The target was uridine/cytidine kinase.

Target sequence: MPSSALIGIAGPSCSGKTERARALAARLGCPMLNLDLYYYDLSHLPADERAKTNFDEPAILEFPLILQHAQALQRGESILAPRYDFTTHTRPPGGIDVRPTAFVVLEGLFALHWPELRQLYTLSVYVDTPDEICFNRRFHRDQIERGRSPESIRRQYDHWVRPMAQKWILPTRQFAHLTVSGAEDIPAAIEQITGRIMAAL

Starting binder sequence: DNVYIESDEEVFKNHVEFAKYIIEELEKRGKEKKAEKVKKKLEKFIEEYEDAGDDEEELQELFWYFMHALWQVIKSNKDDDDQ

Backbone model:
């Protein structure tokens, strides 16, 4: 069975990476898989231990399963991606059947973090968006859609989100084959990515 | 938003559009033999899609092999003379 080309897309929270990954997957007629589904199931931890957990670092993702599934997808095999409840930080029963085509888009904060996963990508993309834009997008989303106070949003972002992105996400830009703007419109980013695919001609 | 999967009709349309894009880019670059190979693959793909009907297993195999064939044409570093 011929292999699938994996395309990895990384960038910080609210960079616009998910929208660009979805648009690329639509252009290529392929699935997109968000690596956030792979947060460890914390159902066996007490509530106080869950509250102490740093969800903004790569160690919270089940990398062995990510790698297993990425390798299977690259071989052209279907996988059952976990379901995840981001409120309780648990994995409900069942899964999501993902059937590859000639491409699969993998998208996540830490998609470029692990060398073993990077080696599987035919193309790696980093969505580079100024921090102020990422903050403003998250502020709007969390205030309007999730009912959070301005003070809570700023405190979490300044204390956890921004420092962890600087530590674990931004440095992975160096590993990307291509950097695209998350501040430009989505079609422009897709033309850059598909143009890079065509450059192999 | 955690998994994105299009309907079969949308996947088909996107495959056709991507193949046409590839053909145009190959022609702009003077790679007419490769462009003709992609045109023939696209014509066969459309015919096979119409023949497959609602058979999900056949459609998945069709989408798999078609897009993989396009990707192989894109990746080739060989001369314009296709085998």
């Amino acid at each position: 069975m011929p292999s699938s080309a994996l395309i990895g897309i990384a960038g910080p929270s609210c960079s616009g990476k998910t929208e660009r990954a979805r648009a690329l997957a639509a252009r290529l007629g392929c699935p997109m898989l968000n690596l956030d589904l792979y947060y460890y199931d914390l159902s066996h931890l007490p509530a106080d231990e869950r509250a102490k957990t740093n969800f903004d670092e790569p160690a919270i993702l089940e990398f062995p399963l990510i790698l297993q599934h990425a390798q299977a997808l690259q071989r052209g095999e279907s996988i059952l991606a976990p379901r995840y409840d981001f409120t309780t930080h648990t994995r409900p029963p069942g899964g999501i059947d993902v059937r590859p085509t000639a491409f699969v888009v993998l998208e996540g904060l830490f998609a470029l973090h692990w060398p073993e996963l990077r080696q599987l990508y035919t193309l790696s993309v980093y969505v580079d968006t100024p921090d102020e834009i990422c903050f403003n997008r998250r502020f709007h989303r969390d205030q309007i859609e999730r009912g959070r106070s301005p003070e809570s949003i700023r405190r979490q972002y300044d204390h956890w989100v921004r420092p962890m992105a600087q530590k674990w996400i931004l440095p992975t830009r160096q590993f990307a084959h291509l950097t695209v703007s998350g501040a430009e419109d989505i079609p422009a980013a897709i033309e850059q990515i598909t143009g890079r695919i065509m450059a192999a001609l | 938003d955690n998994v994105y999967i299009e309907s079969d009709e949308e996947v088909f349309k996107n495959h056709v559009e991507f193949a046409k894009y590839i053909i145009e880019e190959l022609e702009k670059r003077g790679k007419e033999k490769k462009a003709e190979k992609v045109k023939k693959k696209l014509e066969k793909f459309i015919e096979e899609y119409e023949d497959a009907g609602d058979d999900e297993e056949e459609l998945q195999e069709l989408f798999w092999y078609f897009m993989h064939a396009l990707w192989q044409v894109i990746k080739s570093n060989k001369d314009d003379d296709d085998q």

Nothing was measured in a lab: every structure and every effect was a computed prediction.

## Mutant 1: E6->Y, Q60->R

Once E6->Y and Q60->R were introduced, the binder was predicted to be neither tighter nor weaker. Loop position 6, previously without a steady partner, now lay against target A25 and A26 and hydrogen-bonded to the A26 backbone. In helix 3, R60 still touched target R99 but brought a like charge close to it. A gain and a penalty may have cancelled. The starting binder remained the working design.

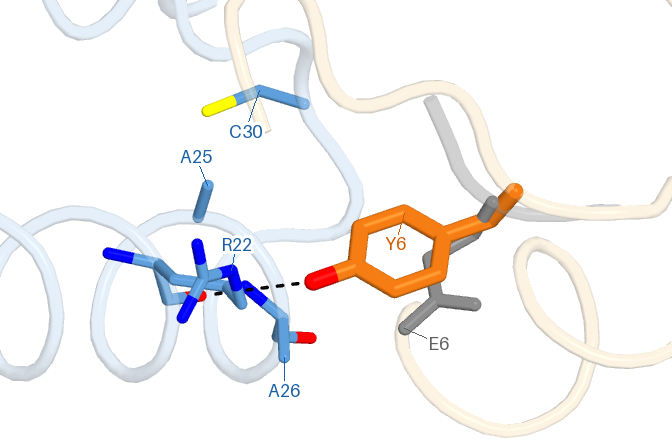
E6->Y near target R22, A25, A26 and C30, with the old side chain gray, the new one orange and target residues blue. Only one of the repeated predictions is pictured each time, with dashes for its possible hydrogen bonds; only those that persist from model to model count as bonds in the text.

## Mutant 2: K75->S, S76->A

Carrying K75->S and S76->A, the binder had poorer predicted binding than the working design. At the end of helix 3, K75 had only grazed target A200, and S76 had no steady partner. The mutant could not be placed reliably, which those sparse contacts did not explain.

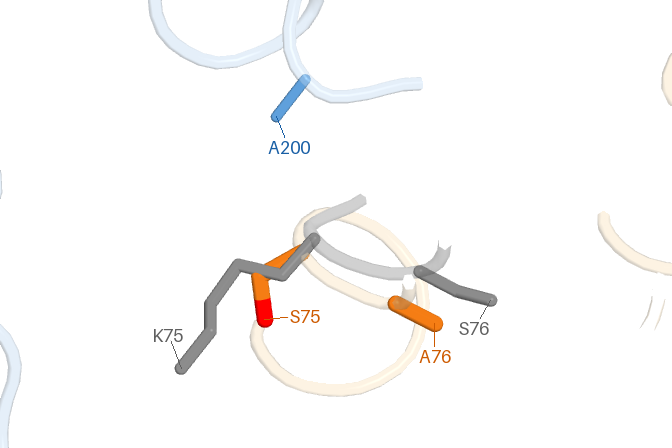
K75->S and S76->A near target A200.

## Mutant 3: F18->M, E56->R, Q60->M, H68->I

By the model's reckoning, the mutant with F18->M, E56->R, Q60->M and H68->I bound more weakly than the working design, and its placement was uncertain. F18 in helix 1 had rested against target R27 and L28. In helix 3, E56 and Q60 had been near target R99, and H68 near target P2, S3 and A102. Losing the phenyl ring or adding positive charge near R99 could have hurt, but neither was tested alone.

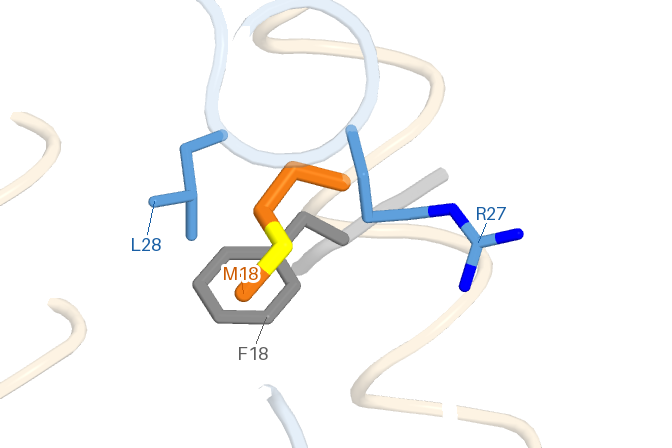
F18->M near target R27 and L28.

## Mutant 4: N14->L, R29->E

With N14->L and R29->E introduced in helix 1, predicted binding became weaker, and no dependable complex emerged. N14 had hydrogen-bonded to the backbone of target A26, which a leucine side chain cannot do. R29 had only brushed target M198 and L201. This pairing could not apportion the loss.

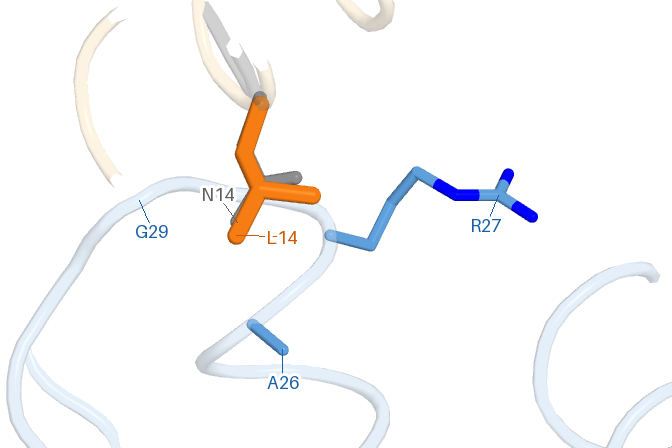
N14->L, overlaid on the working design's pose, near target A26, R27 and G29.

## Mutant 5: R29->E

Carrying R29->E alone, the binder was impaired in predicted binding and again lacked a reliable placement. This change could therefore account for the previous loss without N14->L. The arginine's slight contact with target M198 and L201 explained little, although reversing its charge may have had longer-range effects.

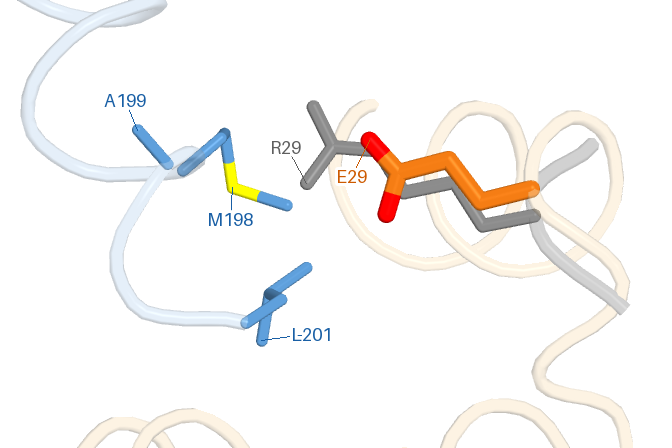
R29->E, overlaid on the working design's pose, near target M198, A199 and L201.

## Mutant 6: Y4->D, I74->Y

The model judged the mutant with Y4->D and I74->Y a weaker binder and could not position it with confidence. Y4, in the opening loop, had covered target R22, A25, A26 and M32, while I74 in helix 3 had met target I197, M198 and L201. Aspartate probably suited the largely nonpolar first patch poorly, and tyrosine may have crowded the second.

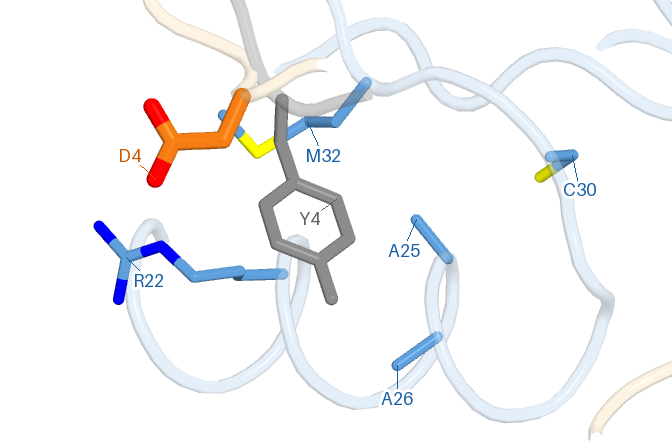
Y4->D, overlaid on the working design's pose, near target R22, A25, A26 and M32.

## Mutant 7: N2->D, F18->Y

Once N2->D and F18->Y were made, the binder was expected to bind more weakly, with no convincing bound arrangement. In the opening loop, N2 had hydrogen-bonded to target N34 and touched target L37, while F18 had lain against target R27 and L28. Each change added polarity beside a target leucine, and either might have been costly.

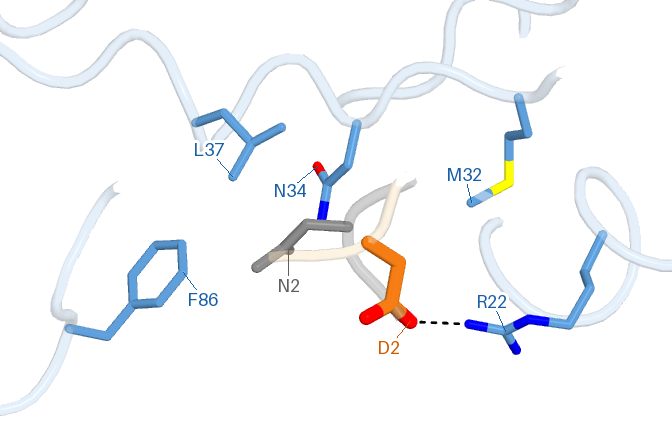
N2->D near target M32, N34 and L37.

## Mutant 8: Y4->V, H15->N

Carrying Y4->V and H15->N, the binder was essentially unchanged in predicted binding. V4 gave up target A25 and A26 but kept R22 and M32, including the backbone hydrogen bond to M32, suggesting that the ring was dispensable. In helix 1, H15 had rested on target G29, which N15 scarcely reached. The starting binder was still the working design.

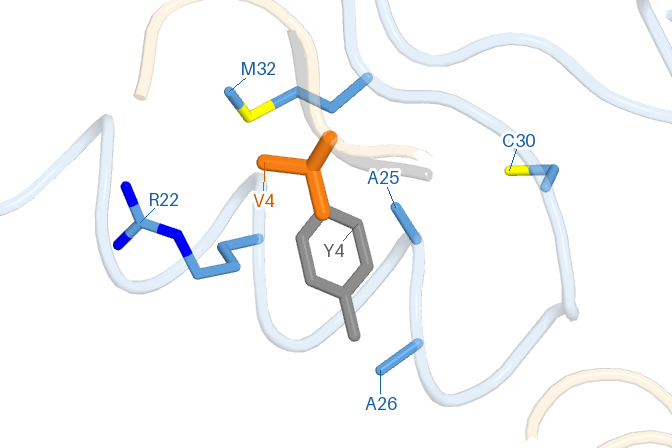
Y4->V near target R22, A25, A26 and M32.

## Mutant 9: R29->V, Q60->W, W64->E, M67->V

As modelled, the mutant with R29->V, Q60->W, W64->E and M67->V was a weaker binder of uncertain placement. In helix 3, W64 had covered target P2, S3 and T101, and M67 had met target L28, A102 and F103. A charged side chain and a shorter one plausibly eroded this packing, though the changes at binder positions 29 and 60 could also have contributed.

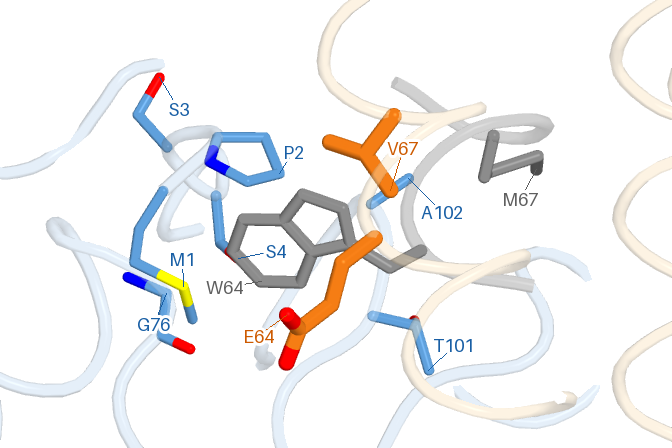
W64->E and M67->V near target P2, S3, T101 and A102.

## Mutant 10: N2->P, W71->R

Once N2->P and W71->R were introduced, predicted binding became tighter. Binder P2 lost asparagine's side-chain hydrogen bond to target N34 but kept the backbone bond and the contact with target L37, perhaps stiffening the loop. In helix 3, R71 retained target A5 and F103, gave up T122 and I197, and hydrogen-bonded to the target S3 backbone. Arginine's long stem and polar tip may have suited this mixed surface. Elsewhere, binder D1 and Y21 gained hydrogen bonds to target R22 and T194, respectively. Both changes entered the working design, their separate contributions unknown.

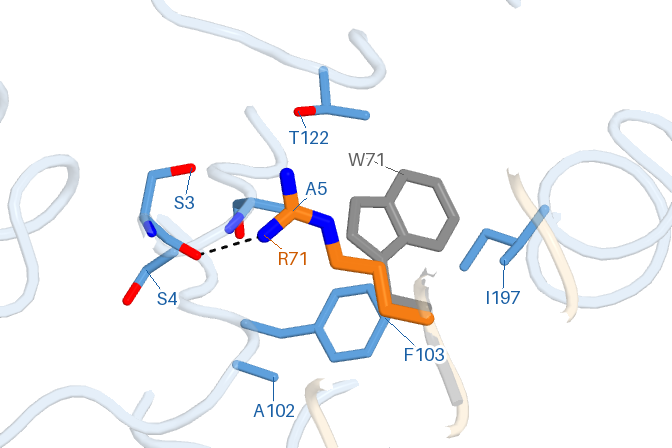
W71->R near target S3, A5, F103, T122 and I197.

## Mutant 11: Y4->L, E6->Q, H15->Q, E17->D

Carrying Y4->L, E6->Q, H15->Q and E17->D, the binder improved on the working design in predicted binding. L4 preserved tyrosine's contacts except target A26. Position 6, previously unengaged, hydrogen-bonded to the target C30 backbone, and position 15 went from touching target G29 to bonding with its backbone. The glutamine amides seemed well matched to this exposed main chain, although neither was tested alone. Position 17 stayed off the interface, and binder Y21 lost its bond to target T194. All four changes were kept.

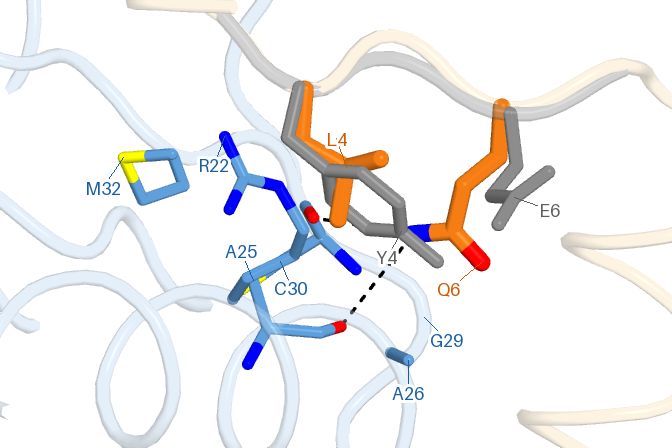
Y4->L and E6->Q near target R22, A25, C30 and M32.

## Mutant 12: Y21->W, Q60->H

By the model's reckoning, the mutant with Y21->W and Q60->H was a stronger binder than the working design. In helix 1, Y21 had leaned on target T194. The larger W21 also reached target R27, E191 and M198, donating a hydrogen bond to E191. H60 settled against target R99, which Q60 by then only skimmed, and bonded to the target P100 backbone. Either change may have outweighed the contacts that binder H68 and R71 lost with target A102 and A5. Both were carried forward.

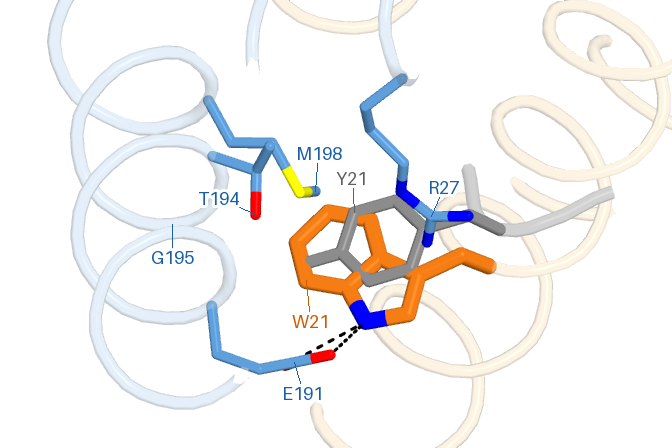
Y21->W near target R27, E191, T194 and M198.

## Mutant 13: F63->L, W64->F

With F63->L and W64->F introduced in helix 3, the binder was predicted to bind more tightly. L63 just reached target T101, whereas F63 had no steady partner. F64 kept target M1, P2, G76, P100 and T101 but released A102, which binder H68 regained. Binder I5 also met target V98. Against this, binder E57 lost a salt bridge to target R99, H60 its bond to target P100, and W21 its packing against target E191. The smaller side chains may have let the helix settle better, but the contacts gave no clear explanation. Both changes were kept.

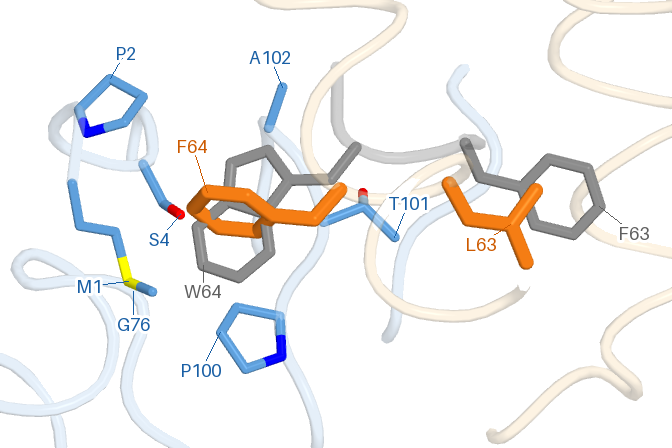
W64->F and F63->L near target M1, P2, G76, P100 and T101.

## Mutant 14: V11->H, N14->M

Carrying V11->H and N14->M in helix 1, the binder was severely impaired in predicted binding. H11 touched target G29 as valine had. M14 lay against target A26 and G29 but lacked asparagine's hydrogen bond to the A26 backbone. Binder Q6 also lost its bonds to the target A25 and C30 backbone, and binder F18 left target T194. The bulkier pair probably disrupted the local hydrogen-bond network. Neither change was kept.

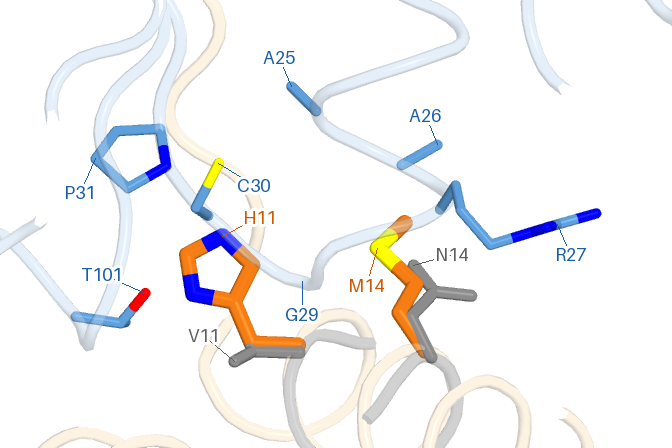
N14->M and V11->H near target A25, A26, G29 and C30.

## Mutant 15: L70->V

The model rated the L70->V mutant a stronger binder than the working design. Neither side chain at this helix 3 position made steady contact with the target. However, binder F18 now reached target F103, and binder R71 hydrogen-bonded to the target A102 backbone. The benefit was presumably indirect, with the smaller valine allowing nearby residues to shift. The change was kept.

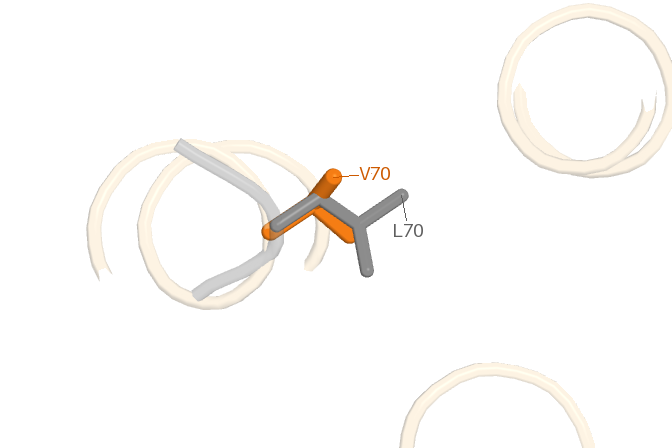
L70->V, with no target residue close enough to be drawn.

## What the predictions favored

Mutant 15 was the best design overall, with a confidently modelled interface and far better predicted binding than the start.

Final binder sequence: DPVLIQSDEEVFKNQVDFAKWIIEELEKRGKEKKAEKVKKKLEKFIEEYEDAGDDEEELHELLFYFMHAVRQVIKSNKDDDDQ

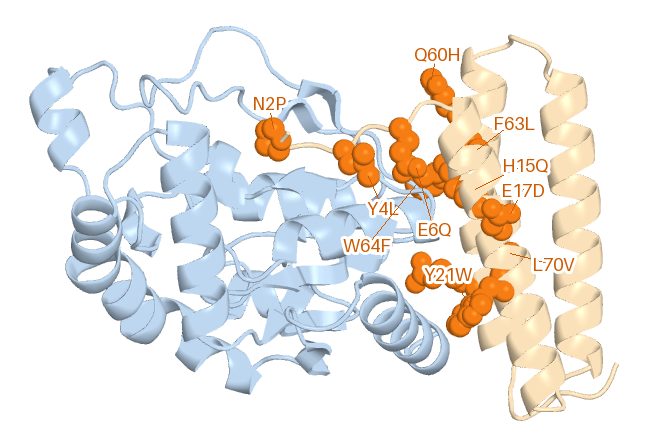
The whole final complex, with the target pale blue, the binder pale orange and side chains that differ from the start as orange spheres.

The predictions favored an opening loop that paired its backbone with target M32 and N34, with proline at binder position 2 and a hydrophobic residue at 4. The target backbone from A25 to C30 was best served by amide side chains, supplied by binder Q6, N14 and Q15, with a compact V11 alongside.

Aromatic binder residues carried much of the packing: F18 against target L28 and F103, W21 across target E191, T194 and M198, and F64 against target M1, P2, P100 and T101. Binder M67 and I74 added nonpolar contact with target F103 and M198. Hydrogen bonds came from binder H60 to target R99 and from binder R71 to the target S3 and A102 backbone. Valine at binder position 70 was the only gain shown by a single change.

The predictions argued directly against glutamate at binder position 29. Evidence from combined changes also cautioned against acidic residues at binder positions 2, 4 and 64, bulkier ones at 11, 14 and 74, and replacing F18 or the K75 and S76 pair.